User: A phenylalanine on one helix of my target, a putative pterin-4-alpha-carbinolamine dehydratase from Streptomyces, sits ringed by side chains from a 94-residue minibinder.

Target: MPAEPLSQKEIEDRLAELPGWSLTTDGTGTGAASGTAAAGGGAASPKLTRSYRLASHFAATAVVVHIAQVQEELNHHSELTLGYDTVSLAVSTHSAGGALTDLDFALARAVEALAAVHGAR

Starting binder: GASYELRIRVEYDDDDDDENDPSRPLLSITQDPRSGELTISAGDFEVIISNSPDPAIRKRNYRATYAALLKLKKQYNHPSIDILIERYKEAINA

How does the rest of the site look?

Advisor: That phenylalanine is the target's F58. Its helix continues through A62, V65, H66, Q69 and E73, which face the binder's second helix and strands. Nearby, a binder loop pairs with the target strand at L80 to L82. All structures and outcomes here come from computation, with no affinity measured.

User: Which direction does binding move with E11P/A91R in the binder?

Advisor: Downward, in the prediction. Loop residue E11 lies against the target's T81 and shares a backbone hydrogen bond with its L82, while A91, on the second helix, has no steady contact. The variant finds no reliable pose. Proline lacks an amide hydrogen and may disturb the pairing, though neither replacement is tested alone. The start remains the running best.

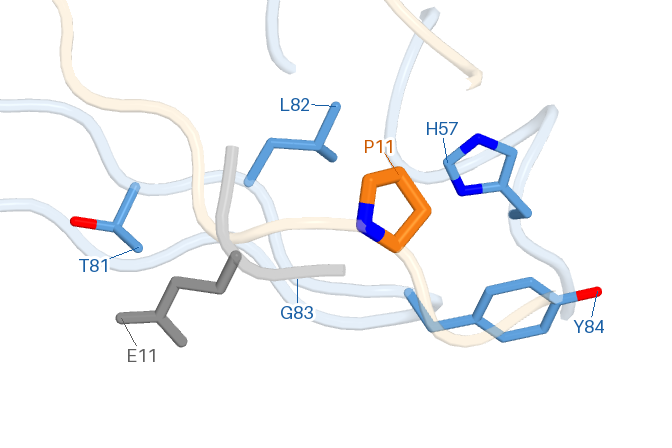
E11P laid onto the earlier pose near target T81 and L82, with the old side chain gray, the new one orange and target residues blue. Dashes in these pictures mark polar contacts in a single prediction; some don't hold up in repeat predictions, and the text doesn't count them.

User: Does R87Y/A91R strengthen the binder's hold?

Advisor: Yes, predicted binding strengthens. On the second helix, R87 touches the target's H66 and forms a salt bridge with its E73. Y87 spreads across target H66, Q69 and V70 and hydrogen-bonds to E73, while R91 takes up the salt bridge. The pair plausibly adds buried surface without giving up the charge pairing. Both replacements enter the running best.

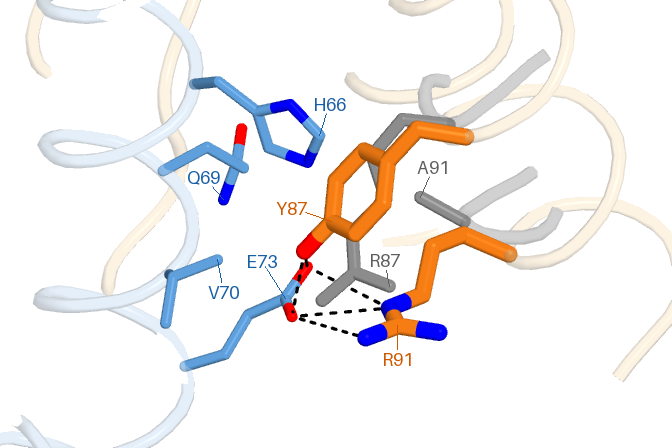
R87Y/A91R beside target H66, Q69, V70 and E73.

User: Does R9K/L72V tend to improve or spoil binding?

Advisor: It seems to do neither in the model. K9 keeps the loop's backbone hydrogen bonds to target L80 and L82, and its contact with T81; backbone bonds need no particular basic side chain. L72, on the first helix, only grazes the target's F58, so valine forfeits little by losing touch. Neither is kept.

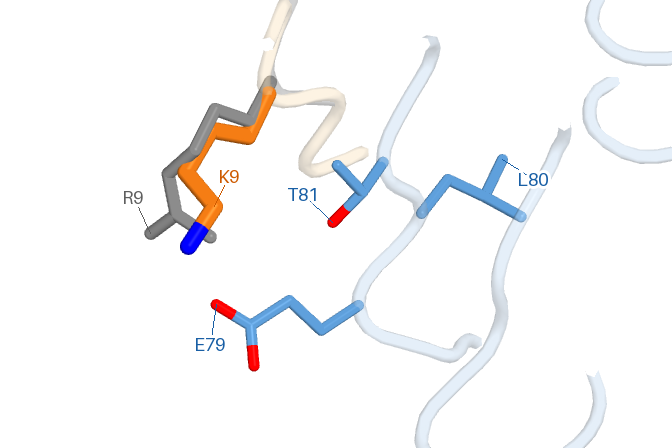
R9K beside target E79, L80 and T81.

User: Does binding survive V47S/L84K intact?

Advisor: No, it is predicted to weaken sharply. V47, on the third strand, rests on target V65, and L84, on the second helix, fits against target A62 and H66. No dependable pose emerges afterward. A hydroxyl and a charge probably suit these largely nonpolar contacts poorly, so the running best stands.

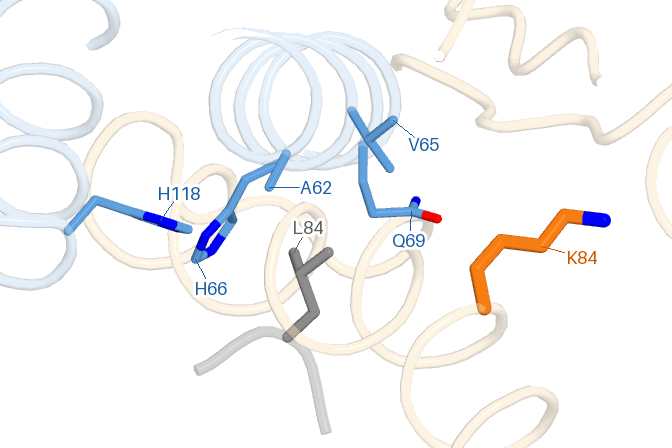
L84K laid onto the earlier pose near target A62, V65 and H66.

User: Which way does binding go with L6I/L84P?

Advisor: Steeply downward, by prediction. Loop residue L6 only brushes target Q71 and S78, whereas L84 is seated on target A62 and H66. The model cannot place the variant with confidence. Proline may both shrink that contact and distort the helix, although L6I could contribute. Both are dropped.

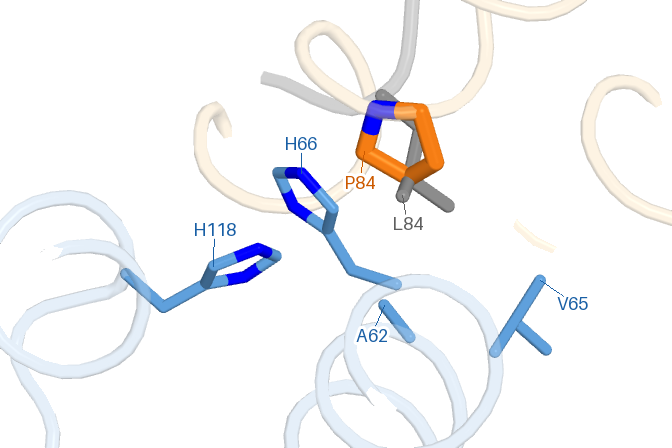
L84P near target A62, V65, H66 and H118.

User: Does E11D/I49Q give a stronger hold?

Advisor: No, modelled binding gets weaker. D11 loses the contact with target T81 and the backbone bond to L82, which it now just skims. On the third strand, I49 covers target A68, Q69 and E72; Q49 keeps Q69 and hydrogen-bonds to the target's V65 backbone. The binder's Y87 also leaves target V70. The new bond apparently cannot repay these losses, and the variant is set aside.

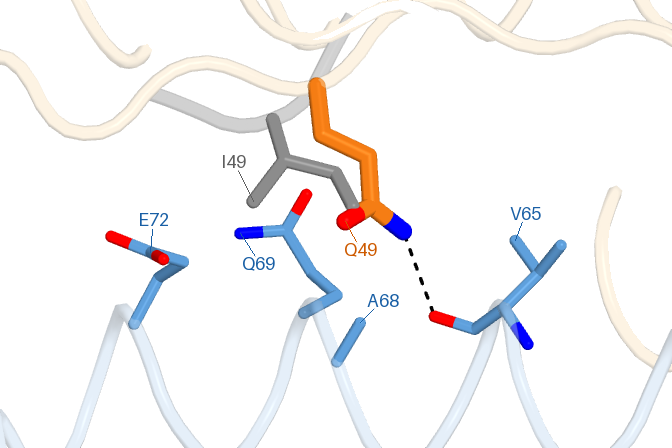
I49Q beside target V65, A68, Q69 and E72.

User: Is S80W/Y87R likely to help or harm?

Advisor: It is expected to harm binding greatly. On the second helix, little S80 adjoins target F58, and Y87 spans target H66, Q69 and V70. No trustworthy pose remains. Tryptophan may crowd F58, while arginine surrenders the ring. Since the starting binder docks with R87, crowding is a reasonable suspicion, but it is unproven. Neither carries forward.

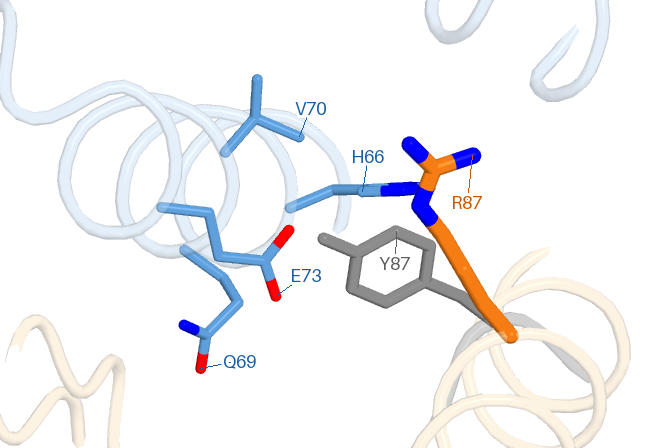
Y87R laid onto the earlier pose near target H66, Q69, V70 and E73.

User: Does binding come through I83M/Y87Q intact?

Advisor: No, the prediction is much weaker. I83, on the second helix, meets target V117 and H118, and Y87 supplies both packing and a hydrogen bond to target E73. The variant has no settled placement. Two flexible side chains may fit less snugly than the branched one and the ring they replace. The running best is unchanged.

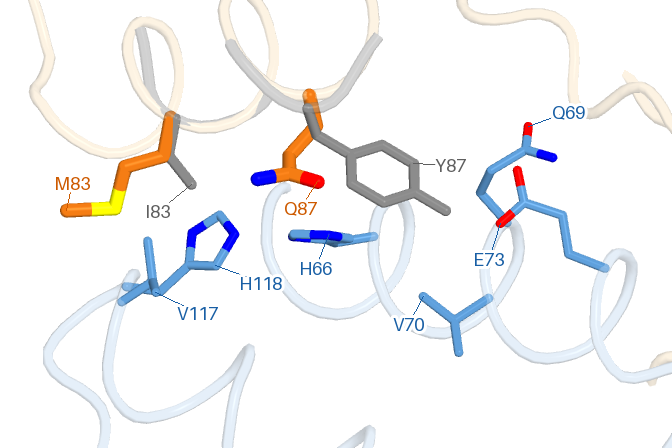
Y87Q/I83M near target H66, Q69, V70, E73, V117 and H118.

User: Where does A2Q/Y4K move binding?

Advisor: Nowhere; the prediction stays about flat. Both sit in the binder's N-terminal loop. Q2 grazes target N75, where alanine has no lasting contact, and K4 gives up tyrosine's contact with target H77. That ring seems to contribute little in this pose. Neither replacement is adopted.

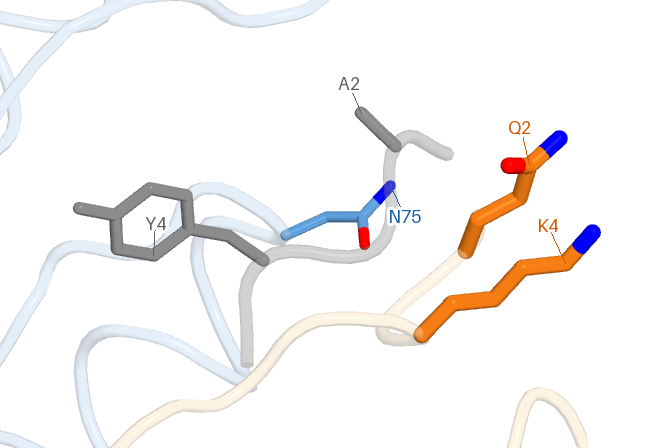
Y4K/A2Q near target N75, with the old binder laid onto the new pose.

User: Does I49T/I83L tighten the binder's grip?

Advisor: No, computed binding falls a long way. I49 ordinarily lies along target A68, Q69 and E72, and I83 against target V117 and H118, but this variant yields no credible pose. Threonine is smaller and more polar, and leucine branches at a different carbon. Either could spoil a close fit, and both are discarded.

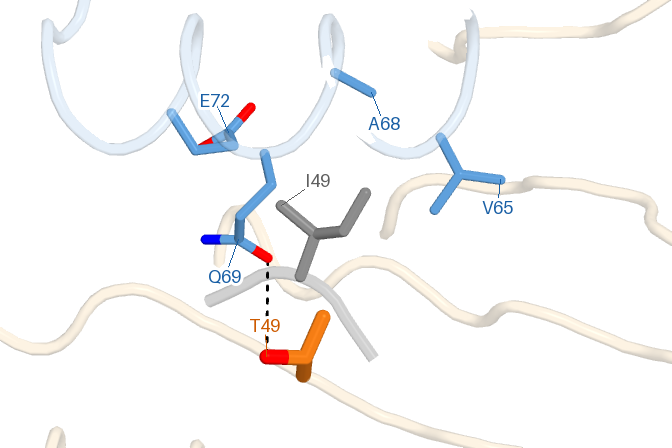
I49T near target V65, A68, Q69 and E72.

User: Would Y4W/L84V improve binding or spoil it?

Advisor: It spoils it badly in the model. Y4 touches target H77 and L84 touches target A62 and H66; after the replacements, the docking is uncertain. Valine is still nonpolar, but it is shorter and less comfortable in a helix, so greasiness alone may not suffice at 84. The bulkier tryptophan could also interfere. Neither is retained.

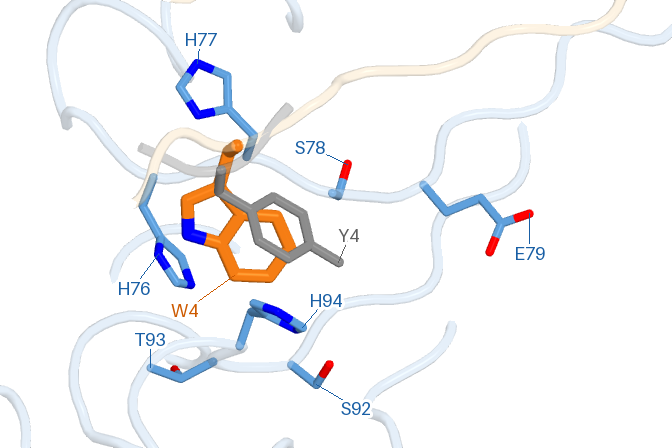
Y4W near target H77, S78, E79 and H94.

User: Does binding withstand E11P/I83V?

Advisor: No, it weakens in the prediction. V83 still reaches target V117 and H118. P11, however, loses target T81 and the backbone bond to L82, merely brushing target Y84. The binder's R9 also loses its bond to target L80, and its I8 leaves target V64. The damage clusters along the paired loop, which points toward proline without isolating it. The running best stays.

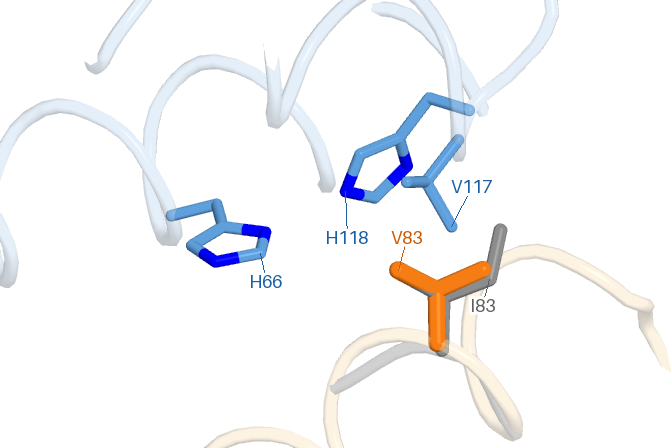
I83V beside target H66, V117 and H118.

User: In which direction does I8M/L84Q take binding?

Advisor: Far downward, as modelled. Loop residue I8 nestles against target V64 and L80, and L84 against target A62 and H66. No convincing pose is found. Glutamine puts a polar amide into leucine's seat, and methionine may fill isoleucine's less well. Every loss involving L84 includes a second replacement, so its importance remains an inference. Both are rejected.

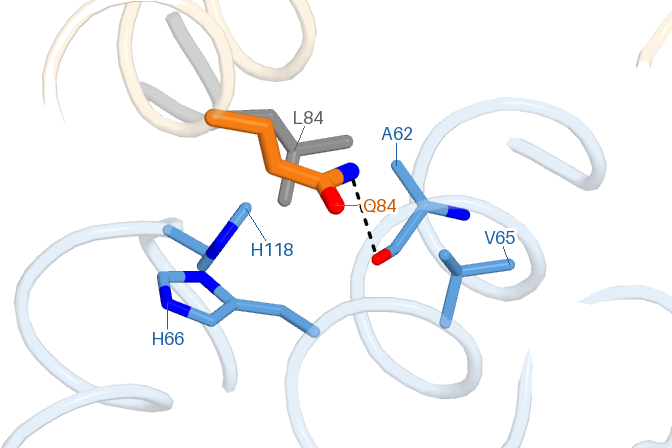
L84Q near target A62, V65, H66 and H118.

User: Does E5R/Y76I strengthen the hold?

Advisor: Yes, predicted binding improves. Loop position 5 has no steady contact as either glutamate or arginine. In another loop, Y76 makes no steady contact in the running best, whereas I76 settles against target F58, although the binder's I49 leaves target E72. Nonpolar cover for the phenylalanine is the visible explanation, but the charge reversal may matter too. Both join the running best.

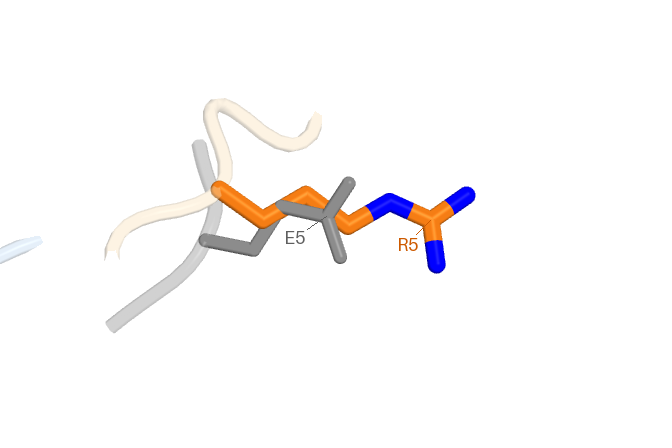
E5R, with no target residue close enough to be drawn.

User: Does L27I/F45A tend to help or hurt?

Advisor: It hurts considerably, according to the prediction. Loop residue 27 trades target L82 for T61. On the third strand, F45 covers target F58 and A62, and alanine reaches neither; the binder's Y87 also slips off target V70. Removing the ring probably leaves a gap beside F58, though the loop shift may add to the cost. Neither is kept.

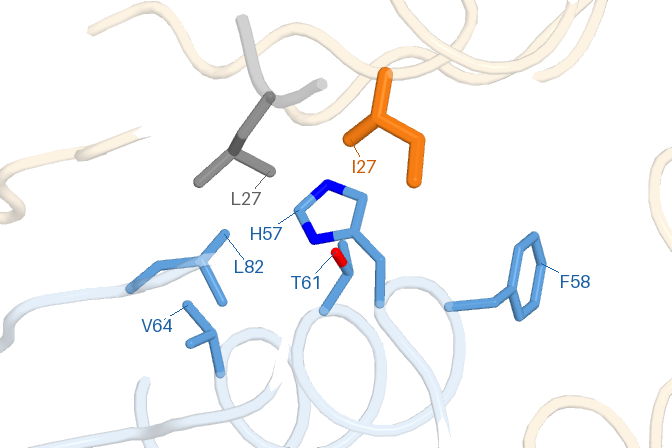
L27I near target H57, F58, T61, V64 and L82.

User: Is binding preserved with S50A/R91P?

Advisor: No, it is predicted to drop heavily. Loop residue S50 loses only a glancing touch on target E72. P91 loses both the packing and the salt bridge that arginine makes with target E73, and may disrupt the end of the helix. That looks like the larger cost. The running best holds.

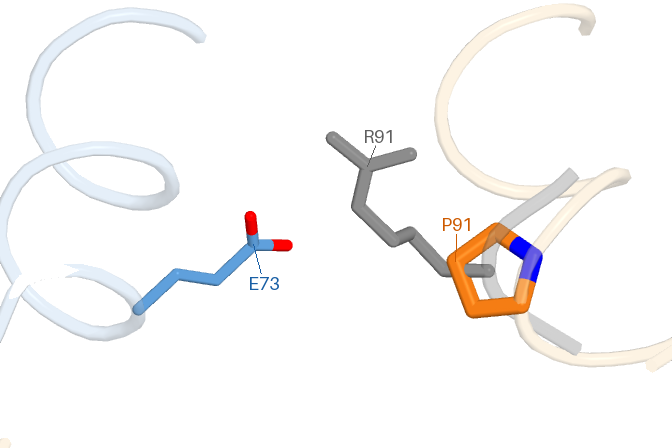
R91P near target E73.

User: Which way does L26E/Y88I shift binding?

Advisor: Downward, in the model. Loop position 26 has no stable contact before or after. On the second helix, Y88 leans on target Q69 and hydrogen-bonds to it, while isoleucine has no hydroxyl and scarcely reaches it. Q69 seems to favor a long partner with a polar tip, though the added charge at 26 could also count. Both are left out.

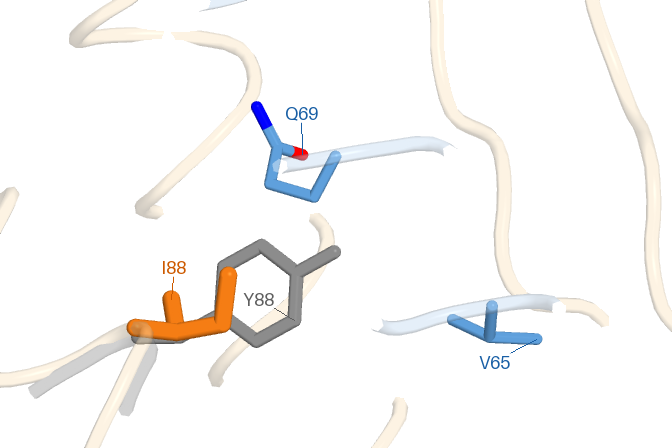
Y88I near target V65 and Q69.

User: Does S3A/L6P make the binder hold more firmly?

Advisor: Yes, predicted binding strengthens greatly. In the N-terminal loop, A3 lightly touches target N75, where serine has no steady contact. L6 only skims target Q71, but P6 sits against target S78 and E79. The neighbors engage too: Y4 gains a backbone hydrogen bond to target H77 and contact with H94, and R5 forms a salt bridge with target E72, although R7 loses its backbone bond to target L80. Proline may hold the loop in a shape that fits here. Both replacements pass into the running best.

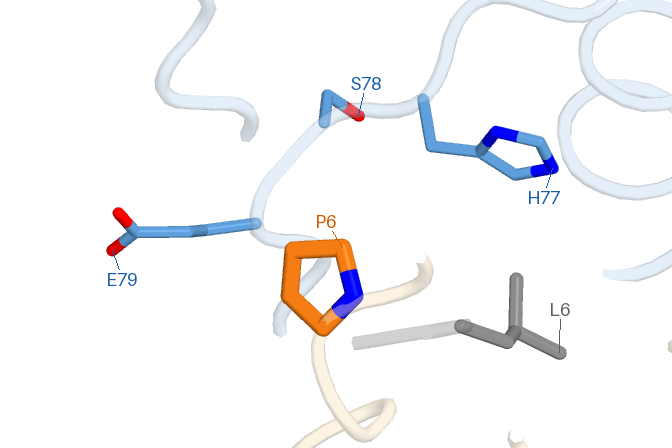
L6P beside target H77, S78 and E79, with the old binder laid onto the new pose.

User: Is V10I/N20A likely to improve or spoil binding?

Advisor: It is predicted to spoil it severely. Both are loop positions: 10 grazes target L82 either way, and 20 has no steady contact, so their own contacts do not explain the result. Elsewhere, the binder's D16 and L26 leave target Y84, and its L27 loses a backbone hydrogen bond to target H57, while R5 gains a hydrogen bond to target H77. The long loop may have changed shape. Neither replacement is kept.

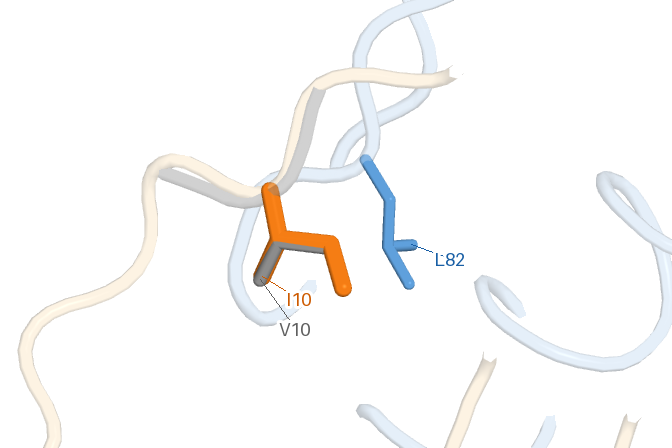
V10I beside target L82.

User: Which design comes out best overall?

Advisor: The one carrying S3A/E5R/L6P/Y76I/R87Y/A91R, which has a confidently modelled interface and is predicted to bind far better than the start.

Final binder: GAAYRPRIRVEYDDDDDDENDPSRPLLSITQDPRSGELTISAGDFEVIISNSPDPAIRKRNYRATYAALLKLKKQINHPSIDILIEYYKERINA

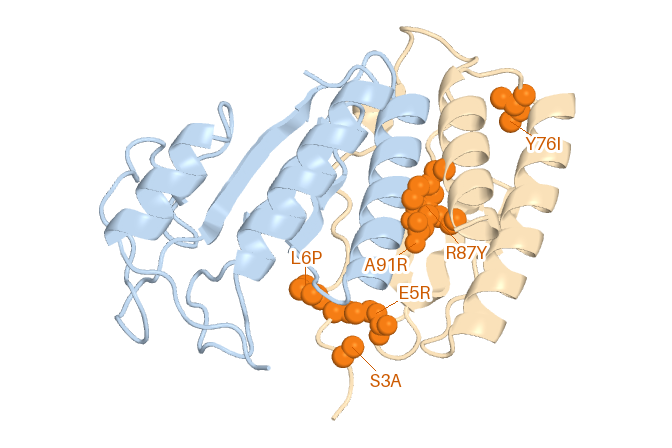
The whole final complex, with the target pale blue, the binder pale orange and side chains that differ from the start as orange spheres.

User: What does this target want from a binder?

Advisor: The predictions favor nonpolar cover along its helix: binder I76, I81 and L27 around target F58, I8 against V64, and leucine at 84 against A62 and H66. Binder I83 supplies a branched side chain for target V117 and H118. Toward the helix's polar end, they favor tyrosines at binder 87 and 88 around target Q69, with arginines at 91 and 5 pairing with target E73 and E72.

Along the target's L80 to L82 strand, they favor intact backbone pairing through binder 9 and 11, with lysine tolerated at 9. Proline at binder 6, alongside A3, goes with a closer fit against target H77 to E79.

They disfavor variants with proline at binder 11, 84 or 91, shorter or polar residues at 47, 49 and 84, tryptophan at 80, or loss of the rings at 45, 87 and 88. Even mild changes in the long loop around 10 and 20 can be costly. Since the replacements all come in pairs, each single-position preference is an inference from the predictions.